# Substitutions in a nanobody designed against a DUF1902 protein

The target is a DUF1902 domain-containing protein from the Burkholderia cepacia complex.

Target sequence: MGHDRASLVKVTIKREDGMLFAKSADLEGLFVCAATNEQLSKRLMQAIAKLASFTSGVEVRVDPVLEGGATASDRPIDKFIVHYAAA

Starting nanobody, numbered sequentially along the chain: QVQLVESGGGLVQPGGSLRLSCAASGFTISTYLMAWFRQAPGKEREGVSWLNPIDGRTTYVDSVKDRFTISRHNANNTVYLQMNMLKPEDTAIYYCAASILAGPLSFAPFYDYWGQGTQVTVSS

A model of the two together, with the target as the first chain:
Amino acid sequence: MGHDRASLVKVTIKREDGMLFAKSADLEGLFVCAATNEQLSKRLMQAIAKLASFTSGVEVRVDPVLEGGATASDRPIDKFIVHYAAA
Amino acid sequence: QVQLVESGGGLVQPGGSLRLSCAASGFTISTYLMAWFRQAPGKEREGVSWLNPIDGRTTYVDSVKDRFTISRHNANNTVYLQMNMLKPEDTAIYYCAASILAGPLSFAPFYDYWGQGTQVTVSS
């Protein structure tokens, strides 16, 4: 039975001058910019995977946290589950 | 469709100056970390300078600090590296690179796009 490890990465997102900016206290060095919510969510998954894999030394898989209930707003995804491969 | 093209390299005497240009096409530089790397013969590619897309802050490795200046001109989608007080140890191929991450990043695999490079030779 392997030891599965997972962590939650919460992202703070700010909009300024038509751009979206994201960072996280849970993953040091994570800074991402994007022009749209869709672009931001895609870039965040890629950036979190790259950075988490580099810092942990193992391959990771990143899944968005889809909160319940549909919303009418274009709210970007701001929570991600990082799954670490067993070393 | 994404392309980074460096230019402005050449042969220069020690103490001289050069300005490198990196023209980007297929994407807008304003949302990317733009960086310059260099690779001397027989050495690993190393980061030189970084321009943060969020706040515009610039970062430099110690060996070029106060001699090199990274800048950008968003209207023509171009990043520059002004190199002053050049030394023989600055001789290298200089590469422009772009990353969706916005920190000063020395680890080359973090970069999404790379140019082909431009040669800088500082001849004593």
């Amino acid at each position: 039975m392997g030891h599965d490890r997972a962590s939650l990465v919460k992202v703070t997102i700010k909009r300024e001058d038509g751009m979206l900016f994201a960072k996280s206290a849970d993953l040091e060095g994570l800074f991402v910019c994007a022009a749209t919510n869709e672009q931001l969510s895609k870039r965040l998954m890629q950036a979190i995977a790259k950075l988490a894999s580099f810092t942990s030394g193992v391959e990771v898989r990143v899944d968005p946290v889809l909160e319940g209930g549909a919303t009418a707003s274009d709210r970007p995804i701001d929570k991600f589950i990082v799954h670490y491969a067993a070393a | 469709q994404v392309q980074l093209v460096e230019s402005g390299g050449g042969l220069v005497q020690p103490g001289g100056s050069l300005r490198l240009s990196c023209a980007a096409s297929g994407f807008t530089i304003s949302t990317y970390l733009m960086a310059w790397f260099r690779q001397a013969p027989g050495k690993e590619r190393e980061g030189v300078s970084w321009l943060n897309p969020i706040d515009g802050r610039t970062t430099y490795v110690d060996s070029v600090k106060d001699r090199f200046t990274i800048s950008r001109h968003n209207a023509n989608n171009t990043v520059y590296l002004q190199m002053n007080m050049l030394k023989p140890e600055d001789t290298a191929i200089y590469y422009c690179a772009a990353s969706i991450l916005a920190g000063p990043l020395s680890f080359a695999p973090f970069y999404d796009y790379w140019g082909q490079g431009t040669q800088v030779t500082v001849s004593s």

All structures and outcomes here were computed by structure prediction, and nothing was measured.

## Tyr32 to Phe and Ile100 to Arg

In the starting nanobody, the first parent, Tyr32 in CDR1 hydrogen-bonded to and packed against the target's helical Arg43. Ile100 in CDR3 lay against Arg43 and Ala47. Replacing them with Phe and Arg was predicted to diminish binding, and no reliable pose emerged. Phe lacks the tyrosine hydroxyl, and the new Arg would bring positive charge near the target's own arginine, so either could have been responsible.

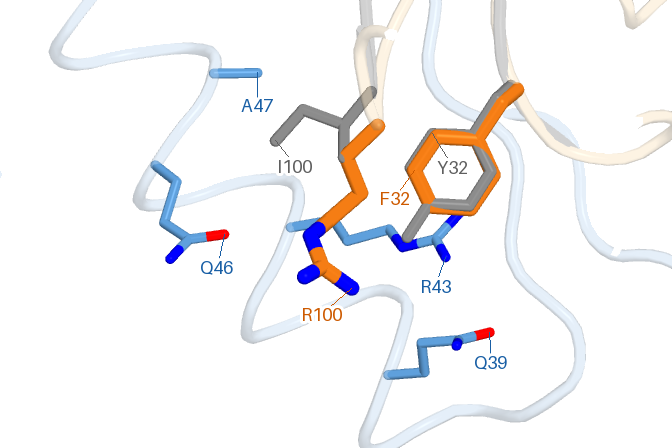
Ile100 to Arg and Tyr32 to Phe, laid onto the parent's pose near Arg43, Gln46 and Ala47, with old side chains gray, new ones orange and target residues blue. These views use one predicted model apiece and draw its polar contacts as dashes; the discussion ignores those that don't recur across predictions.

## Tyr32 to Arg and Ala102 to Phe

Tyr32, the partner of target Arg43, became Arg. CDR3's Ala102, which touched the target's loop residue Phe31 and shared a backbone hydrogen bond with it, became Phe. The design was a poorer predicted binder and could not be placed with confidence. Repulsion between arginines and crowding by the new ring were both plausible causes.

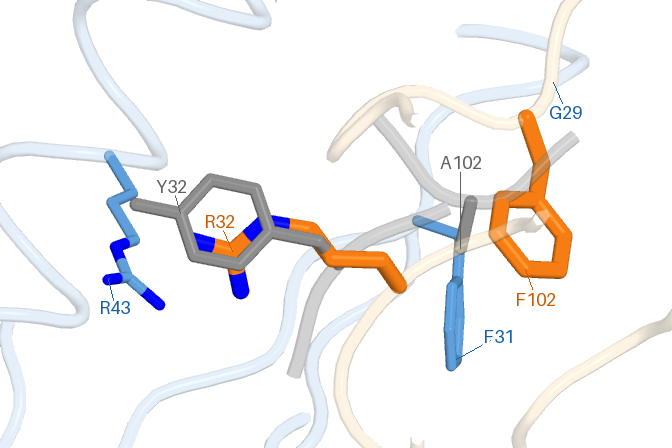
Ala102 to Phe and Tyr32 to Arg, with target Gly29, Phe31 and Arg43.

## Ile100 to Ser

Ile100, which covered target Arg43 and Ala47, was changed alone to Ser. This design was predicted to bind more weakly than the parent. Its pose was uncertain, but a small polar side chain would probably leave that stretch of helix poorly covered.

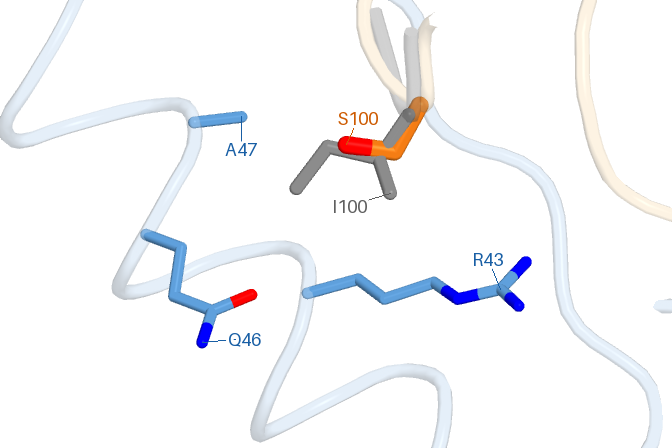
Ile100 to Ser, beside target Arg43, Gln46 and Ala47.

## Tyr32 to Trp and Ile100 to Val

Both of these nanobody residues leaned on target Arg43, and here the first grew to Trp while the second shrank to Val. The pair was inferior by the score, with no dependable pose. Trp may have fitted badly, or Val may have fallen short of the helix.

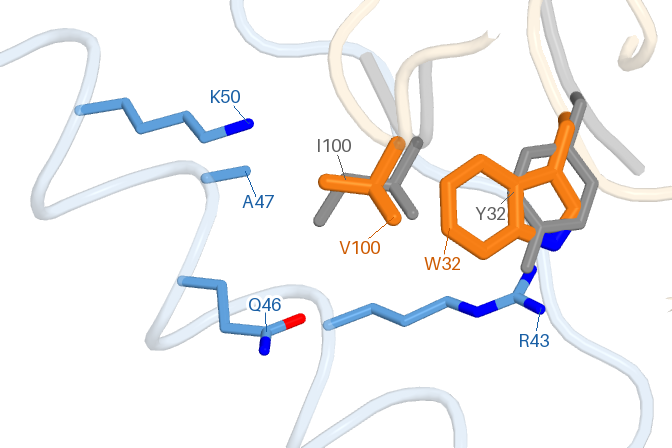
Ile100 to Val and Tyr32 to Trp, near target Arg43, Gln46, Ala47 and Lys50.

## Thr31 to Ile

Thr31 in CDR1 rested on the target's strand residue Met19 and hydrogen-bonded to Arg43 through both backbone and side chain. Ile in its place was predicted to diminish binding, and the complex became uncertain. Ile keeps threonine's branching but has no hydroxyl, which suggests that the side-chain hydrogen bond mattered.

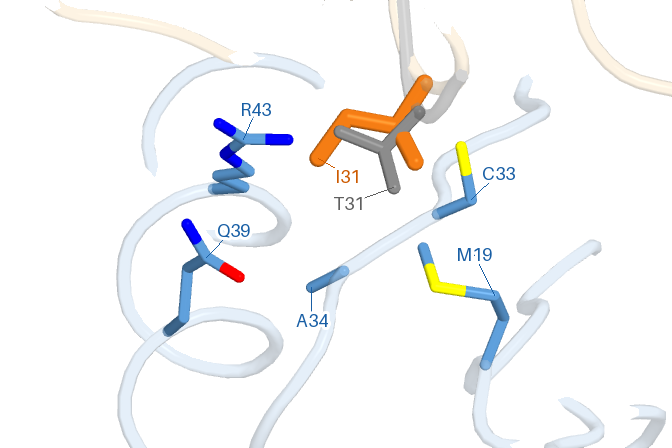
Thr31 to Ile, with target Met19, Cys33 and Arg43.

## Leu101 to Val

Leu101 in CDR3 bridged the target's loop and helix, touching Leu30 and Ala47. Shortening it to Val gave a poorer predicted binder. No trustworthy pose was found, though Val, which branches closer to the backbone, may be unable to span that gap.

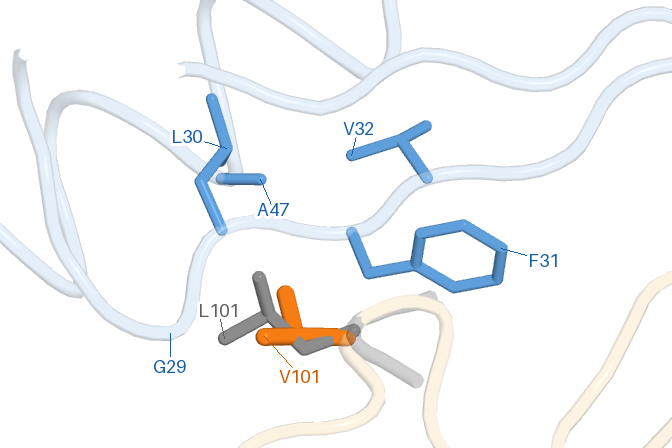
Leu101 to Val, among target Leu30, Phe31, Val32 and Ala47.

## Ile100 to Leu and Phe110 to Val

Ile100, on target Arg43 and Ala47, became Leu. Further along CDR3, Phe110 lay on Lys50, Leu51 and Phe54 of the target's helix and became Val. The design was predicted to bind more weakly and lacked a convincing pose. Both positions stayed hydrophobic, so altered shape or lost reach at either one was the likely cause.

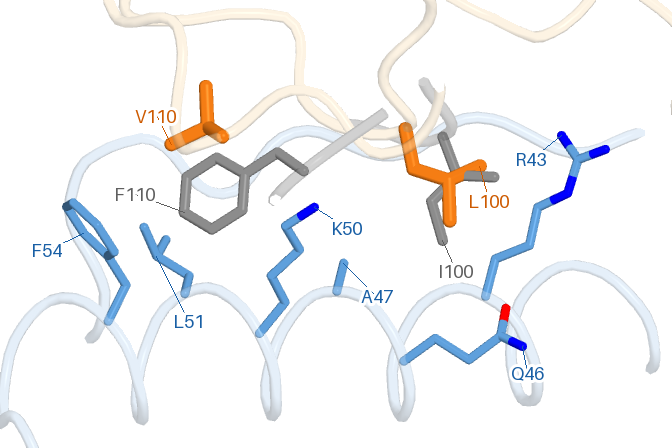
Ile100 to Leu and Phe110 to Val, along the target helix from Arg43 to Phe54.

## Phe110 to Leu

Phe110 alone was replaced with Leu, at the same patch of target Lys50, Leu51 and Phe54. This substitution was predicted to boost binding, and the design became the parent.

Leu kept the ring's partners, and the nanobody's neighboring Pro109 now reached target Phe54 too. A less bulky side chain that was still long enough to touch the helix may have let CDR3 settle closer.

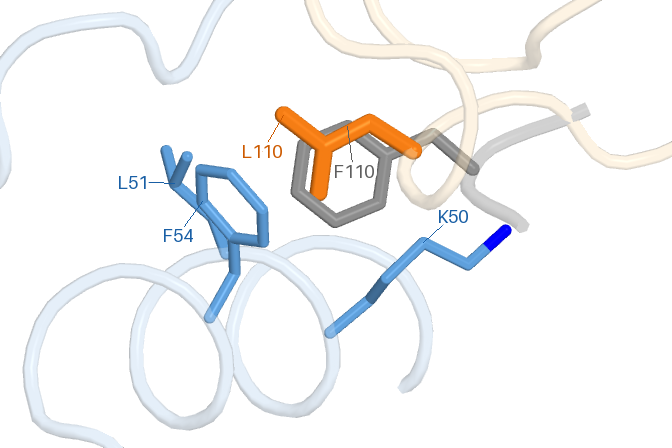
Phe110 to Leu, against target Lys50, Leu51 and Phe54.

## Thr31 to Ile and Asp112 to Asn

Thr31, the hydrogen-bonding partner of target Arg43, again became Ile. Asp112 in CDR3, which formed a salt bridge with target Lys50, became the uncharged Asn. The design was far inferior by the score and had no reliable pose. Ile31 had already fared poorly alone in the earlier parent, so the cost of neutralizing Asp112 was unclear.

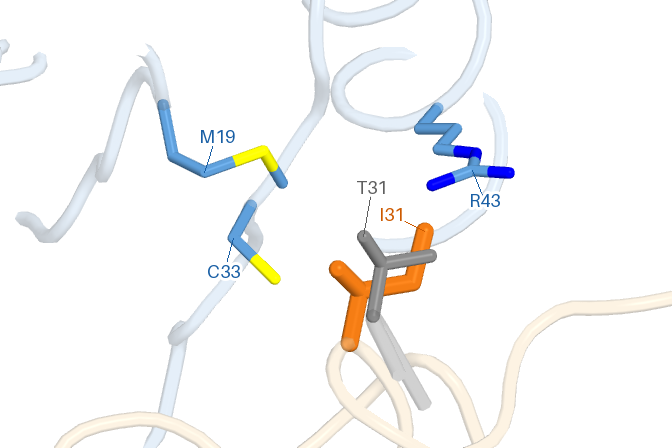
Thr31 to Ile, near target Met19, Cys33 and Arg43.

## Phe107 to Arg and Leu110 to Glu

Phe107 in CDR3 packed against target Phe54, and Leu110 covered Lys50, Leu51 and Phe54. With Arg and Glu at these positions, the nanobody was predicted to bind much more weakly.

Arg107 made no consistent target contact, and Glu110 had only a backbone hydrogen bond to Lys50. The nanobody's Leu101 also shifted from target Leu30 to Leu51. Together, the charged residues seem to have stripped the nonpolar cover from around Phe54.

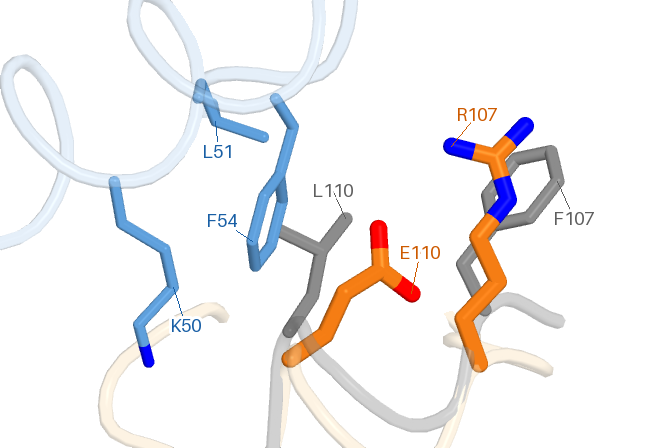
Leu110 to Glu and Phe107 to Arg, with target Lys50, Leu51 and Phe54.

## Ile54 to Thr

Ile54 in CDR2 sat against the target's Phe31 and the strand residues Phe21 and Cys33. Changing it to Thr left predicted binding about the same, and the parent was kept. Thr touched the same residues, suggesting that this position tolerates a smaller branched side chain, even a somewhat polar one.

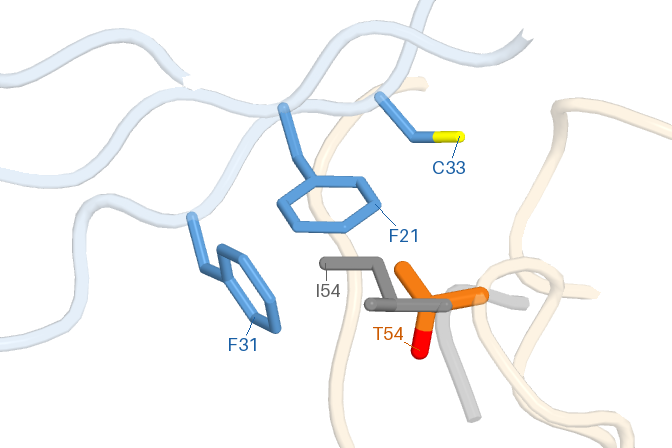
Ile54 to Thr, beside target Phe21, Phe31 and Cys33.

## Ile54 to Val and Pro109 to Ala

Ile54, on target Phe21, Phe31 and Cys33, was trimmed to Val, while Pro109, on target Phe54, became Ala. The result was a better predicted binder, and both substitutions were carried forward.

Each new residue kept its predecessor's partners, so the contacts did not explain the gain. Removing proline may have eased the CDR3 backbone, but neither substitution was tested alone.

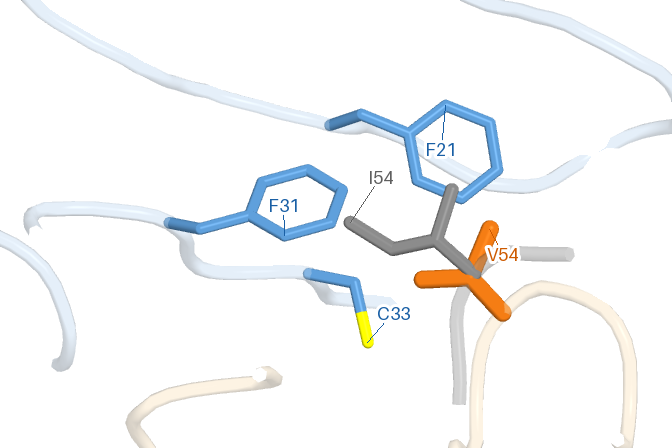
Ile54 to Val, with target Phe21, Phe31 and Cys33.

## Leu101 to Tyr and Leu110 to Phe

Leu101, between target Leu30 and Ala47, became Tyr. Leu110, which in this parent touched target Lys50 and Phe54, went back to Phe. The combination was predicted to diminish binding greatly, and its pose was unresolved. Phe110 had been compatible with the starting pose, which casts more suspicion on a bulky Tyr between loop and helix, although both may have contributed.

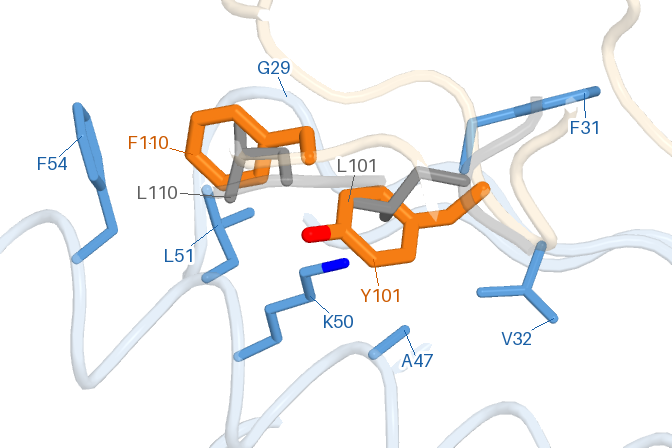
Leu101 to Tyr and Leu110 to Phe, near target Phe31, Ala47, Lys50 and Phe54.

## Tyr32 to Trp and Asp112 to Ile

Tyr32, by now only packing on target Arg43, became Trp, and Asp112, the salt-bridge partner of target Lys50, became Ile. This was a much poorer predicted binder than the parent.

Trp still lay on Arg43, Ile packed on Lys50, and the nanobody's Ala109 gained a backbone hydrogen bond to Lys50. Ile may not have made up for the salt bridge, but Trp32 had also appeared in an earlier weaker design, so the blame could not be assigned.

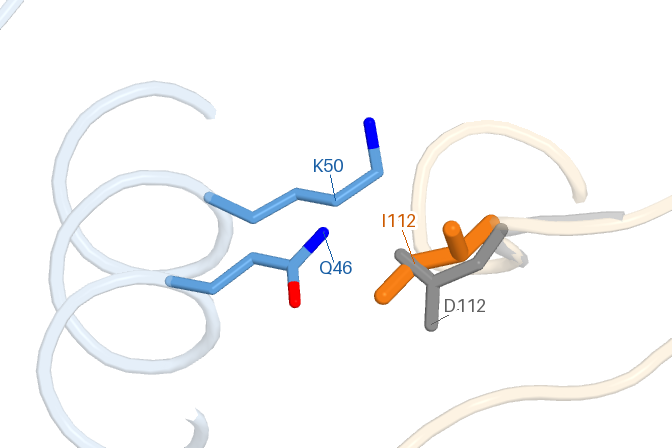
Asp112 to Ile, beside target Gln46 and Lys50.

## Leu101 to Lys

Leu101, in contact with target Leu30 and Ala47, was changed alone to Lys. The design was predicted to bind far more weakly, with no credible pose. Putting a charge into a nonpolar gap was probably costly. Along with the Val and Tyr designs, this suggested a site selective for both shape and hydrophobicity.

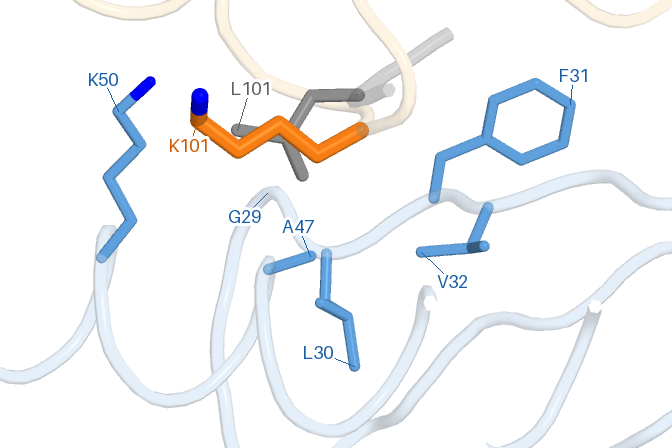
Leu101 to Lys, among target Leu30, Phe31, Ala47 and Lys50.

## Ala102 to Leu

Ala102 touched target Phe31 and was hydrogen-bonded to it backbone to backbone. The design with Leu here was superior by the score and became the parent.

Leu preserved the hydrogen bond and extended its packing from Phe31 to the strand residues Val32 and Cys33. In CDR2, Pro53 lost touch with target Cys33 and Val54 with target Phe31. Leu apparently covered this surface well enough to outweigh those losses.

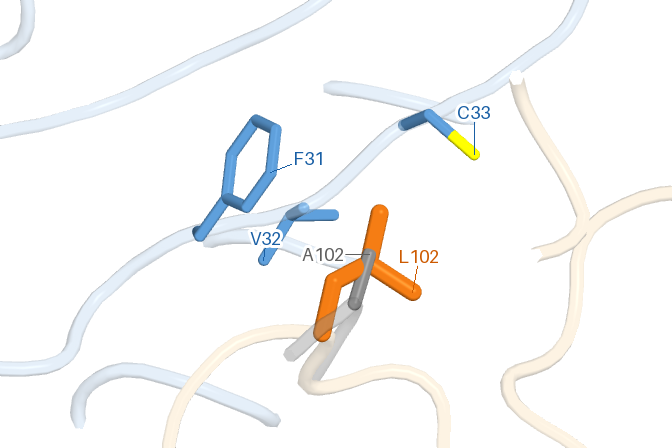
Ala102 to Leu, against target Phe31, Val32 and Cys33.

## Pro104 to Gly and Asp112 to Phe

Pro104 in CDR3, which only grazed target Gly29 and Leu51, became Gly. Asp112, still paired with target Lys50, became Phe. This design was predicted to bind more tightly and replaced the parent.

Gly104 had no stable target contact. Phe112 packed on Gln46 and Lys50, while the nanobody's Leu110 lost contact with Lys50. A broad ring may cover the aliphatic parts of these side chains better than Ile could, or Gly may have relaxed the loop. Neither could be credited alone, but the salt bridge was dispensable in this combination.

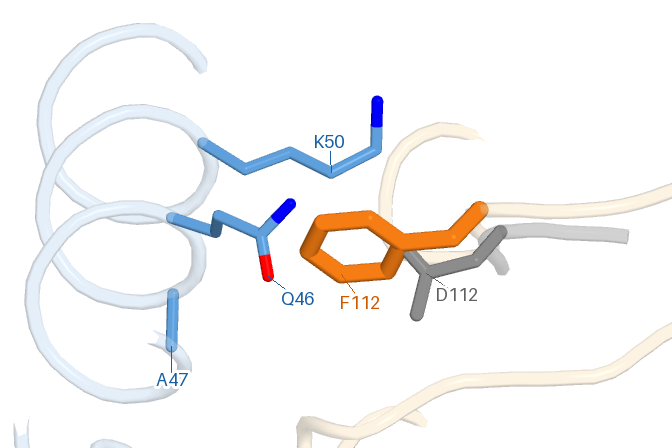
Asp112 to Phe, with target Gln46, Ala47 and Lys50.

## Leu102 to Tyr

Leu102, which covered target Phe31, Val32 and Cys33, was enlarged to Tyr. The design was far inferior by the score, so Leu stayed.

Tyr kept the backbone hydrogen bond and the packing on Phe31 and Cys33, but lost Val32. A long, rigid ring probably fits here less well than Leu, which would also be consistent with the earlier design containing Phe102.

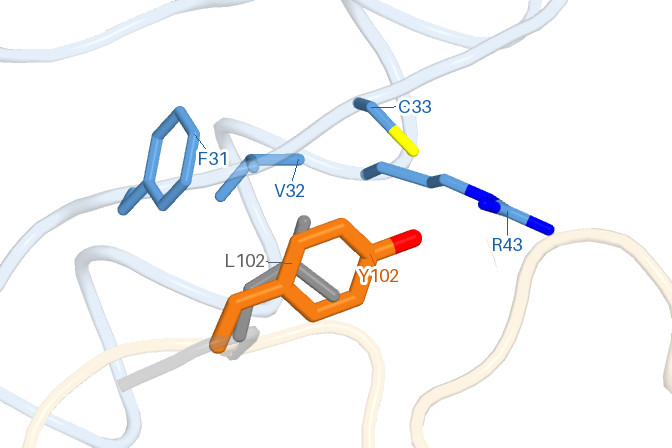
Leu102 to Tyr, near target Phe31, Val32, Cys33 and Arg43.

## What this target wants from a binder

The best design overall carried Ile54 to Val, Ala102 to Leu, Pro104 to Gly, Pro109 to Ala, Phe110 to Leu and Asp112 to Phe. It was a far better predicted binder than the starting nanobody, with a confidently modelled interface.

Final sequence: QVQLVESGGGLVQPGGSLRLSCAASGFTISTYLMAWFRQAPGKEREGVSWLNPVDGRTTYVDSVKDRFTISRHNANNTVYLQMNMLKPEDTAIYYCAASILLGGLSFAALYFYWGQGTQVTVSS

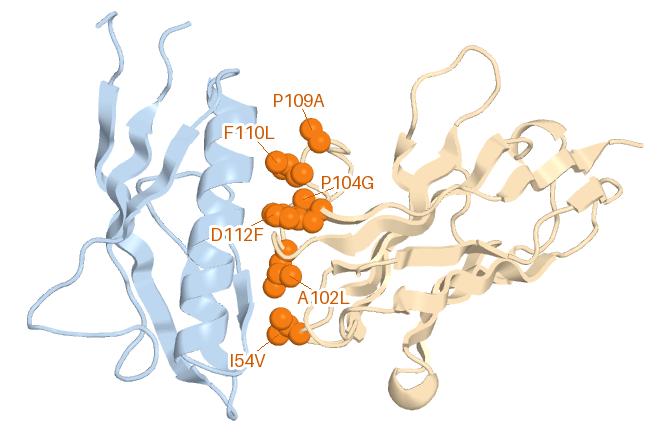
The final complex, with the target pale blue, the nanobody pale orange and side chains that differ from the start as orange spheres.

The predictions favor a mostly hydrophobic CDR3 spanning the target's helix and the nearby loop and strand. At its center, they favor Ile100 on target Arg43 and Ala47, Leu101 among Leu30, Ala47 and Leu51, and Leu102 on Phe31, Val32 and Cys33, with its backbone hydrogen bond intact. Further along the helix, nonpolar Phe107, Ala109 and Leu110 cover target Phe54. Phe112 on Gln46 and Lys50 is also favored, though it was tested only alongside Gly104.

In CDR1, the predictions favor keeping Thr31 to hydrogen-bond with target Arg43 and Tyr32 to pack on it, although Tyr32 was never changed alone. Position 54 in CDR2, against target Phe21, appears more forgiving and accepted Ile, Thr or Val.

The clearest things to avoid in the nanobody are Ile at 31, Ser at 100, Val or Lys at 101, Tyr at 102, and charged residues at 107 and 110 together. Hydrophobicity alone was not enough: the predictions favor side chains of the right size and shape, which meant leucine at 101, 102 and 110.